# Refining a nanobody against NusB

The target is the transcription antitermination protein NusB from Alphaproteobacteria.

Target sequence: MSVAVGAHSGREAARLMAVQALYQMDIAATPLEKIIEEFNTYRLAFPIETADGPVETVDAKDNFLDADRDHFEALLRGVVDEQRQIDKAINDLLREGWVLRRLDITLRAIMRAGTFELMFCKDIPAKVCISEYTSMAHAYFNAPEAGMANAIFEKIANSVRP

Starting nanobody, numbered sequentially along its chain: QVQLVESGGGLVQAGGSLRLSCAASGRTDNILIVGWFRQAPGKEREIVGAIYWYLRITYYADSVRGRVTISRDYAQNTVYLQMNSLKPEDTAVYYCAAIPKRGFPDLTPPSSYDYWGQGTQVTVSS

Computed backbone of the complex, before any changes:
Amino acid sequence: MSVAVGAHSGREAARLMAVQALYQMDIAATPLEKIIEEFNTYRLAFPIETADGPVETVDAKDNFLDADRDHFEALLRGVVDEQRQIDKAINDLLREGWVLRRLDITLRAIMRAGTFELMFCKDIPAKVCISEYTSMAHAYFNAPEAGMANAIFEKIANSVRP
Amino acid sequence: QVQLVESGGGLVQAGGSLRLSCAASGRTDNILIVGWFRQAPGKEREIVGAIYWYLRITYYADSVRGRVTISRDYAQNTVYLQMNSLKPEDTAVYYCAAIPKRGFPDLTPPSSYDYWGQGTQVTVSS
Repeated sequence: MSVAVGAHSGREAARLMAVQALYQMDIAATPLEKIIEEFNTYRLAFPIETADGPVETVDAKDNFLDADRDHFEALLRGVVDEQRQIDKAINDLLREGWVLRRLDITLRAIMRAGTFELMFCKDIPAKVCISEYTSMAHAYFNAPEAGMANAIFEKIANSVRP
Repeated sequence: QVQLVESGGGLVQAGGSLRLSCAASGRTDNILIVGWFRQAPGKEREIVGAIYWYLRITYYADSVRGRVTISRDYAQNTVYLQMNSLKPEDTAVYYCAAIPKRGFPDLTPPSSYDYWGQGTQVTVSS
């Protein structure tokens, strides 16, 4: 069974870049504008491929999509600007006795970015947001953490996306 | 508990192309990043690029960006390094390496990588 590869965009890499930037800000206390400057030369890309392998051409630059810099900056600045509201939305949905600050730093960054996109980027379908950030959680964690993130994203989407 | 085996090295003329393969086995569900490194005679091992195993997002060193592509065949647990417009200075032993699932590791230093293949020689003749 092949998985369709269409609909790839520079937003996938931009989301990962934004989560990495949030993580770095969290551990190093780096100011927002310095992080944005440091990530100006950071080049994540998404290869154009099918389930059977990469789509190869003679010109290597045609084989991948560069990150959407506008989306990266929108995510990063947006999470910082709206962090209080974002953190409240997440904390209200965590299990009794848990707060966002107690979560793994990587998981916290994923949840903040995903929540921002759900709450404030309504031109992007909720299913896309949930799928992308849940996949990221699965890449870094085992099933319990990724499942928790997915459940919280679904609840946030139900609340803010009629 | 991840095993990595490179293949596809050999002799190629300058201007040519070569595709290296890295077959992963064992606990491949635990892989976060696969990186390609190279070590030329008398030089230190250096990153060529990397791919996030599940996300298929890539990173390329500035020295090779535009000439190489890293991709993944999820069905066969294989990562590829496609190299084009090869130059004699690309002559090196090429290694694949893997970082298991953990935070946001720095993906460029070799010390970040837990699992290594034996390497495959690429020789680019003038």

All structures here are models, and every effect on binding is a computed estimate that no experiment has tested.

## Trial 1

What does T to A at position 58 of the binder's CDR2 do? It is predicted to strengthen binding and enters the parent sequence. Alanine gives up threonine's side-chain hydrogen bond to target A45, keeps the backbone pairing, and packs against target P47. A small nonpolar group appears to suit this strand.

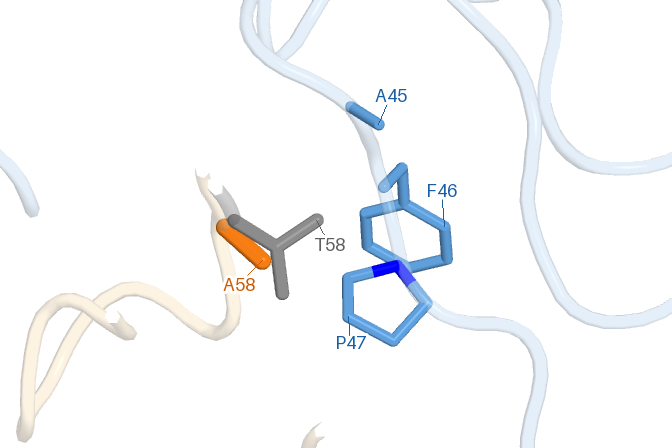
T to A at position 58 beside target A45, F46 and P47, with the old side chain gray, the new orange and the target blue. Only one of the repeated predictions is pictured each time, with dashes for its possible hydrogen bonds; the text counts only contacts that most of the models share.

## Trial 2

What follows from R to M at position 56, G to F at 103 and F to N at 104? Predicted affinity falls sharply, and no reliable complex emerges. In the parent sequence, R56 forms a salt bridge with target E49, while CDR3's F104 nestles among target L16, V19, Q20, Y23, T106 and Y140. Asparagine probably suits that largely hydrophobic patch poorly, though any of the replacements could contribute.

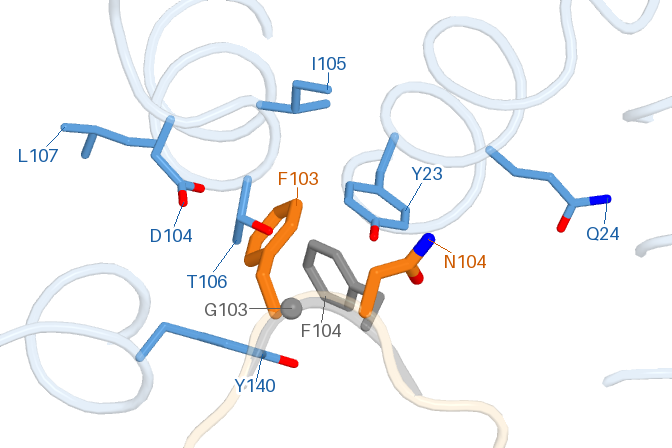
F to N at position 104 and G to F at 103, overlaid on the earlier pose near target Y23, T106 and Y140.

## Trial 3

How do Y to E at position 59 and F to L at 104 fare? The pair is far inferior by the score, with no dependable placement. Leucine is hydrophobic but may not fill the space of the F104 ring, and glutamate puts a charge where binder Y59 rests against target Y42.

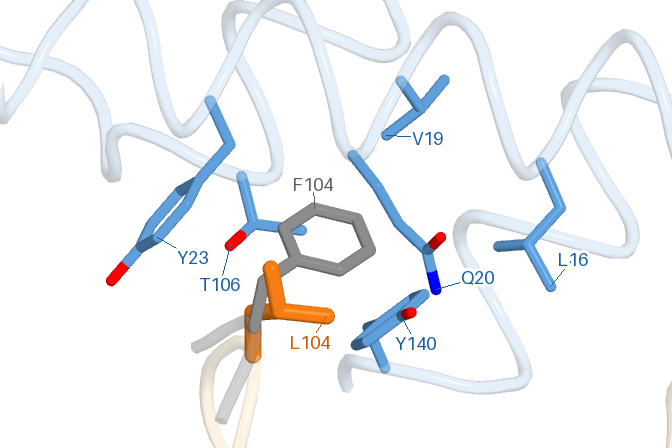
F to L at position 104 among target L16, V19, Y23 and Y140.

## Trial 4

What about I to G at position 51 with Y to R at 52, in CDR2? They are predicted to weaken binding greatly, leaving the pose uncertain. The original Y52 lies against target L16 and hydrogen-bonds to Q20. Binder I51 only grazes the target, but glycine there may loosen the loop.

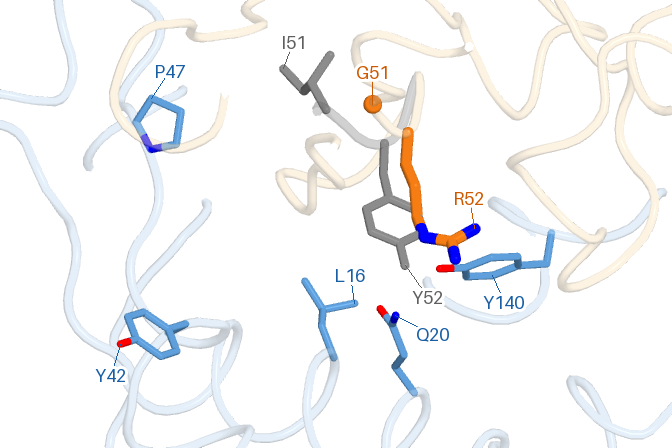
Y to R at position 52 and I to G at 51 near target L16, Q20 and P47.

## Trial 5

What happens with R to G at position 102 and D to Y at 106, in CDR3? Predicted affinity rises, and both replacements carry forward. R102 only brushes target Y140, and neither G102 nor D106 makes steady contact. Y106, however, packs against target Q20, Q24, F39 and Y42, while the neighboring binder backbone gains hydrogen bonds to Q20 and Y42. The ring plausibly helps, although its effect is not isolated.

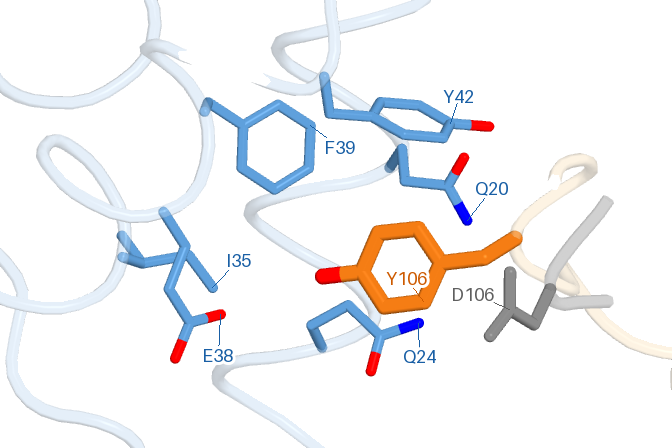
D to Y at position 106 beside target Q20, Q24, F39 and Y42.

## Trial 6

How does the binder respond to N to D at position 30, P to F at 105 and P to D at 109? Predicted affinity falls steeply. The pose shifts, and position 105 loses its backbone hydrogen bond to target Q20. Positions 30 and 109 lack steady contacts before and after. The prolines may hold CDR3 in shape.

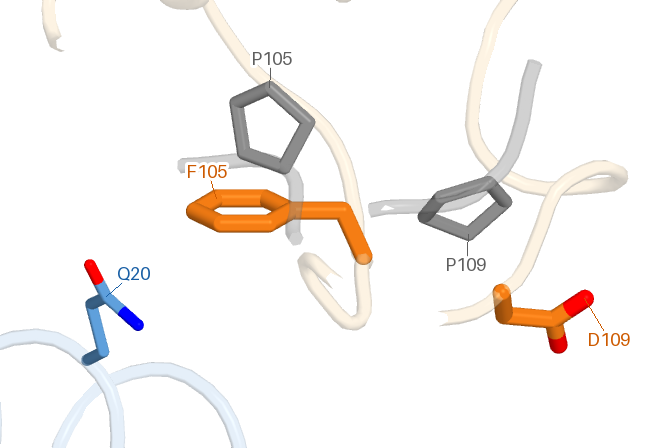
P to F at position 105 and P to D at 109, with target Q20.

## Trial 7

What comes of Y to E at positions 52 and 54, plus F to K at 104? The variant is far inferior by the score and cannot be placed reliably. The original rings cover target residues including L16, V19, A139 and Y140, where burying charges would probably be costly.

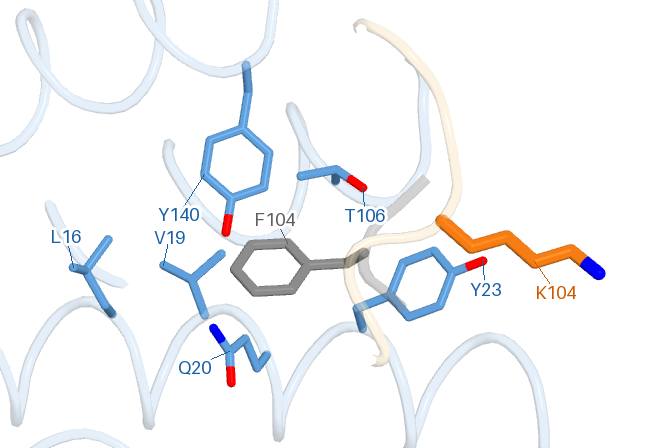
F to K at position 104 among target L16, V19, Y23 and Y140.

## Trial 8

Does I to V at position 99 in CDR3 alter the prediction? Predicted affinity is essentially unchanged, and the parent sequence stays. Neither side chain steadily touches the target. Elsewhere, binder Y52 and K101 gain contacts while R56 and F104 lose some, perhaps balancing out.

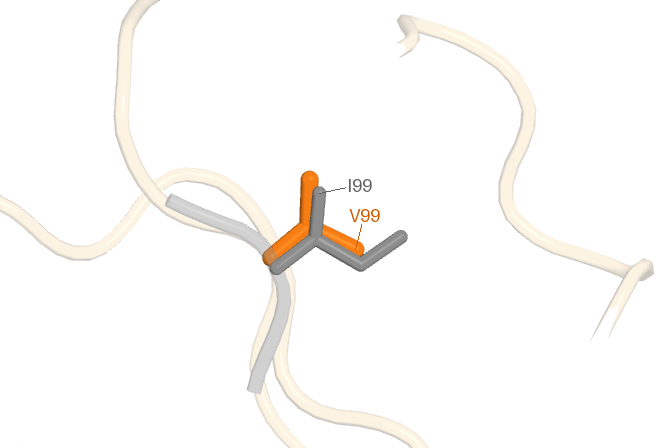
I to V at position 99, with no target residue near enough to draw.

## Trial 9

What do R to K at position 56, Y to A at 59 and K to R at 101 do? Together they are predicted to weaken binding severely, yielding no trustworthy pose. Binder R56 packs against target F46 and P47 and hydrogen-bonds to the P47 backbone, whereas Y59 and K101 make only glancing contact. Lysine keeps the charge but lacks arginine's flat guanidinium group, one possible cause.

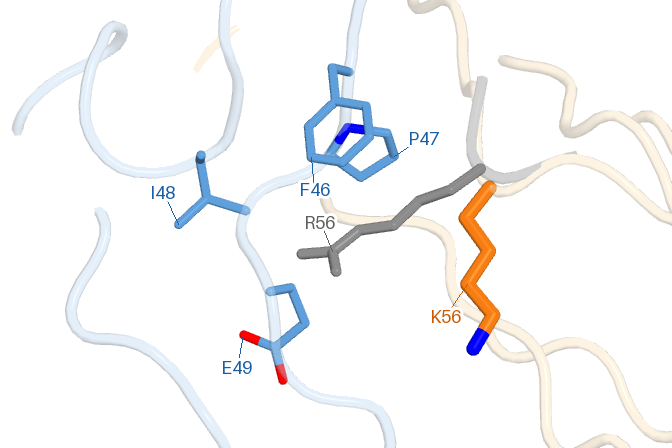
R to K at position 56, overlaid on the earlier pose beside target F46, P47 and E49.

## Trial 10

How do Y to I at position 54, I to L at 57 and Y to E at 106 compare with the parent sequence? They are far inferior by the score. In a shifted pose, I54 still meets target A139, and L57 still meets target E12, A13 and L16. E106 loses all of tyrosine's packing, a likely contributor, and binder R56 leaves target F46 and P47.

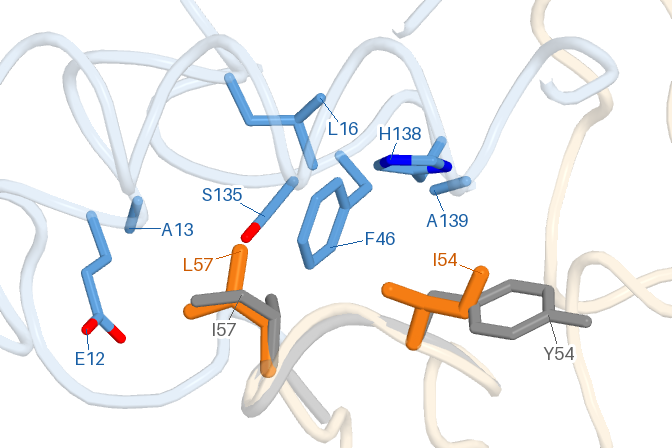
I to L at position 57 and Y to I at 54 near target A13, L16 and A139, with the old binder overlaid on the new pose.

## Trial 11

What is the effect of L to M at position 55 in CDR2? Predicted affinity falls. Methionine keeps leucine's contacts with target L16, M136 and A139 but loses S135, suggesting that branched leucine fits these helices better.

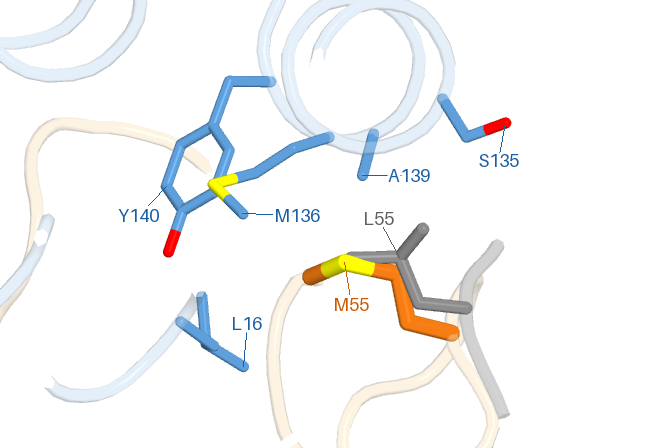
L to M at position 55 beside target L16, S135, M136 and A139.

## Trial 12

And G to Y at position 103 in CDR3? This replacement is predicted to weaken binding greatly, with no convincing complex. Glycine sits just within reach of target Y23, T106 and Y140. A ring may crowd them or distort the loop, consistent with phenylalanine here in trial 2.

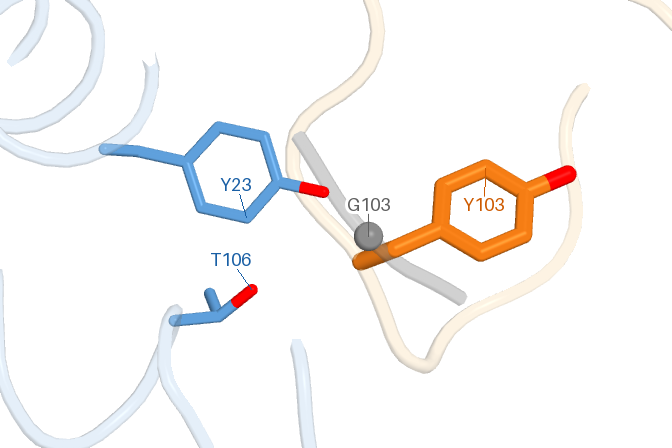
G to Y at position 103 near target Y23 and T106.

## Trial 13

What does Y to T at position 54 do? Predicted affinity falls. Tyrosine packs against target A139, which the shorter threonine scarcely reaches. That loss may matter, as may the CDR3 contacts lost with target Q20 and Y42.

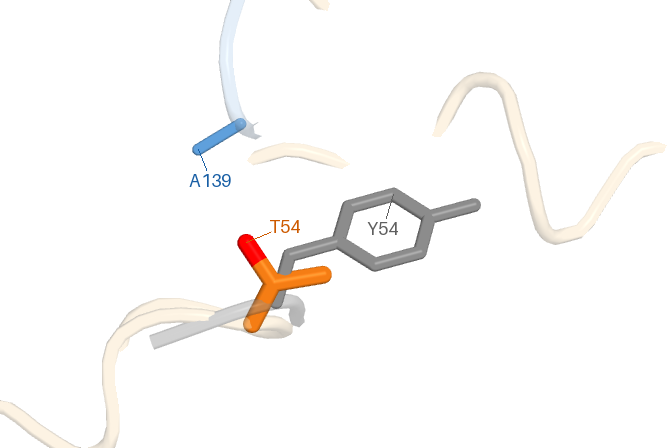
Y to T at position 54 beside target A139.

## Trial 14

How do W to V at position 53 and S to D at 112 fare? The pair is inferior by the score. Neither position steadily contacts the target before or after, so direct contacts offer no explanation. Binder F104 does lose its backbone hydrogen bond to target Q20, suggesting an indirect effect.

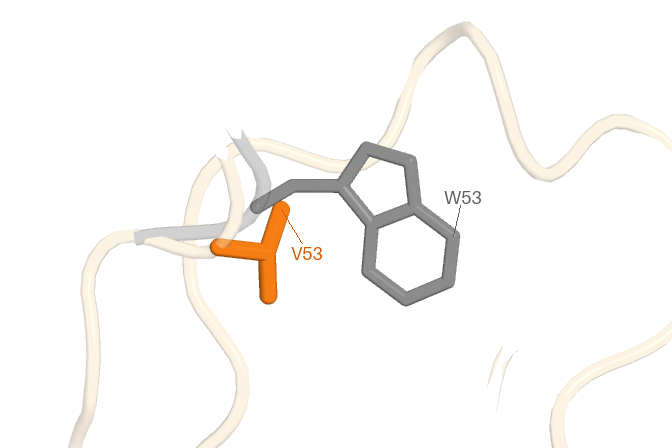
W to V at position 53, with no target residue close enough to show.

## Trial 15

What results from Y to T at position 54, I to V at 99 and L to G at 107? The combination is superior by the score and becomes the parent sequence. T54 hardly reaches target A139, V99 makes no steady contact, and G107 gives up leucine's contacts with target Y42. Meanwhile, binder L32, Y52 and Y59 gain contacts with target A139, Q20 and Y42, respectively. Since T54 alone is inferior and V99 alone neutral, glycine may permit a helpful rearrangement, though it is never tested alone.

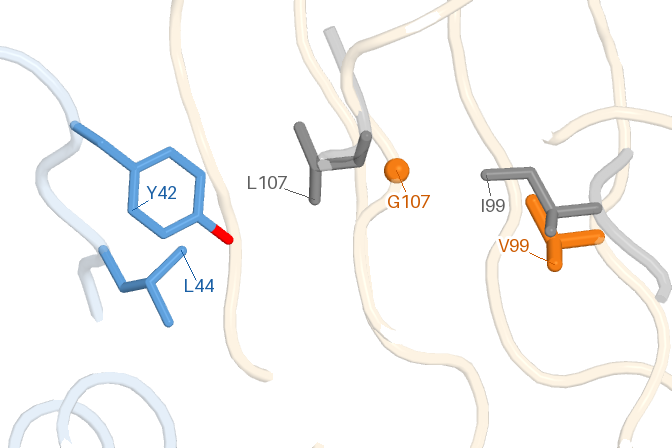
L to G at position 107 and I to V at 99, with target Y42 and L44.

## Trial 16

What happens with A to T at position 58, V to I at 99 and Y to D at 106? Predicted affinity falls sharply. T58 keeps its contacts with target A45 and P47, adding a hydrogen bond, and position 99 still has no steady contact. D106 loses tyrosine's packing against target Q20 and F39 and its hydrogen bonds to Q20 and Q24, probably the main cost.

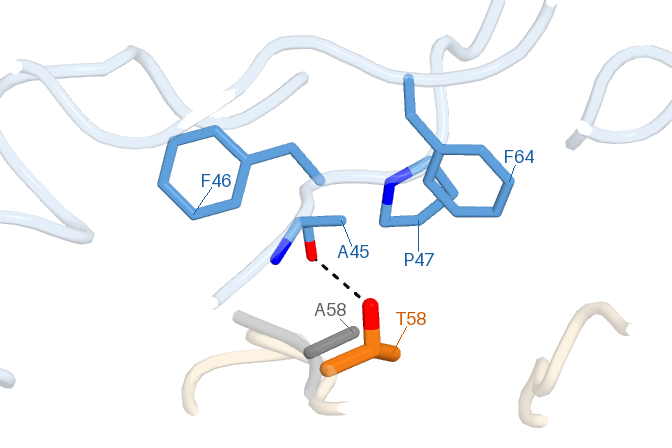
A to T at position 58 beside target A45, F46, P47 and F64.

## What the predictions favor

The best design comes from trial 15 and is far superior to the start by the score. It carries T54, A58, V99, G102, Y106 and G107.

Final sequence: QVQLVESGGGLVQAGGSLRLSCAASGRTDNILIVGWFRQAPGKEREIVGAIYWTLRIAYYADSVRGRVTISRDYAQNTVYLQMNSLKPEDTAVYYCAAVPKGGFPYGTPPSSYDYWGQGTQVTVSS

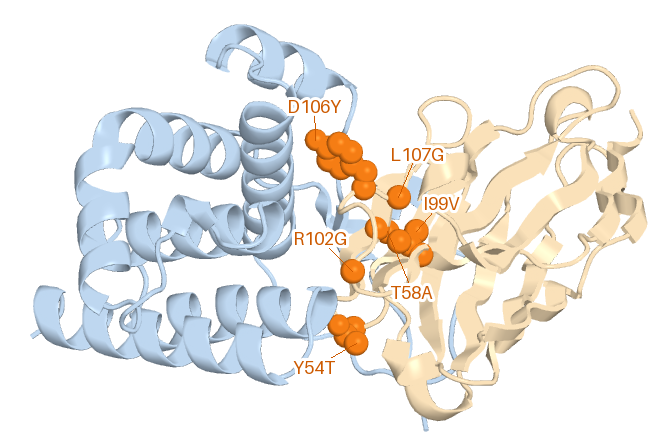
The final complex, with the target pale blue, the binder pale orange and side chains that differ from the start as orange spheres.

In CDR2, the predictions favor aromatic Y52 and branched, hydrophobic L55 and I57 around target L16. They also favor a small A58, whose backbone pairs with target A45, and retain R56 beside target F46 and E49. Framework Y60 and R65 add contacts with target F64 and D66, but neither is varied.

In CDR3, the favored pattern is glycine at 103, phenylalanine at 104, proline at 105 and tyrosine at 106, facing the target helix that bears Q20, Y23 and Q24. F104's role is less certain: it is never replaced alone, and in the final model P105 supplies the packing against target Y23 and Y140.

The predictions disfavor bulk at binder position 103, methionine at 55, and combinations that remove the CDR3 prolines or put charges in place of the rings at 52, 104 or 106.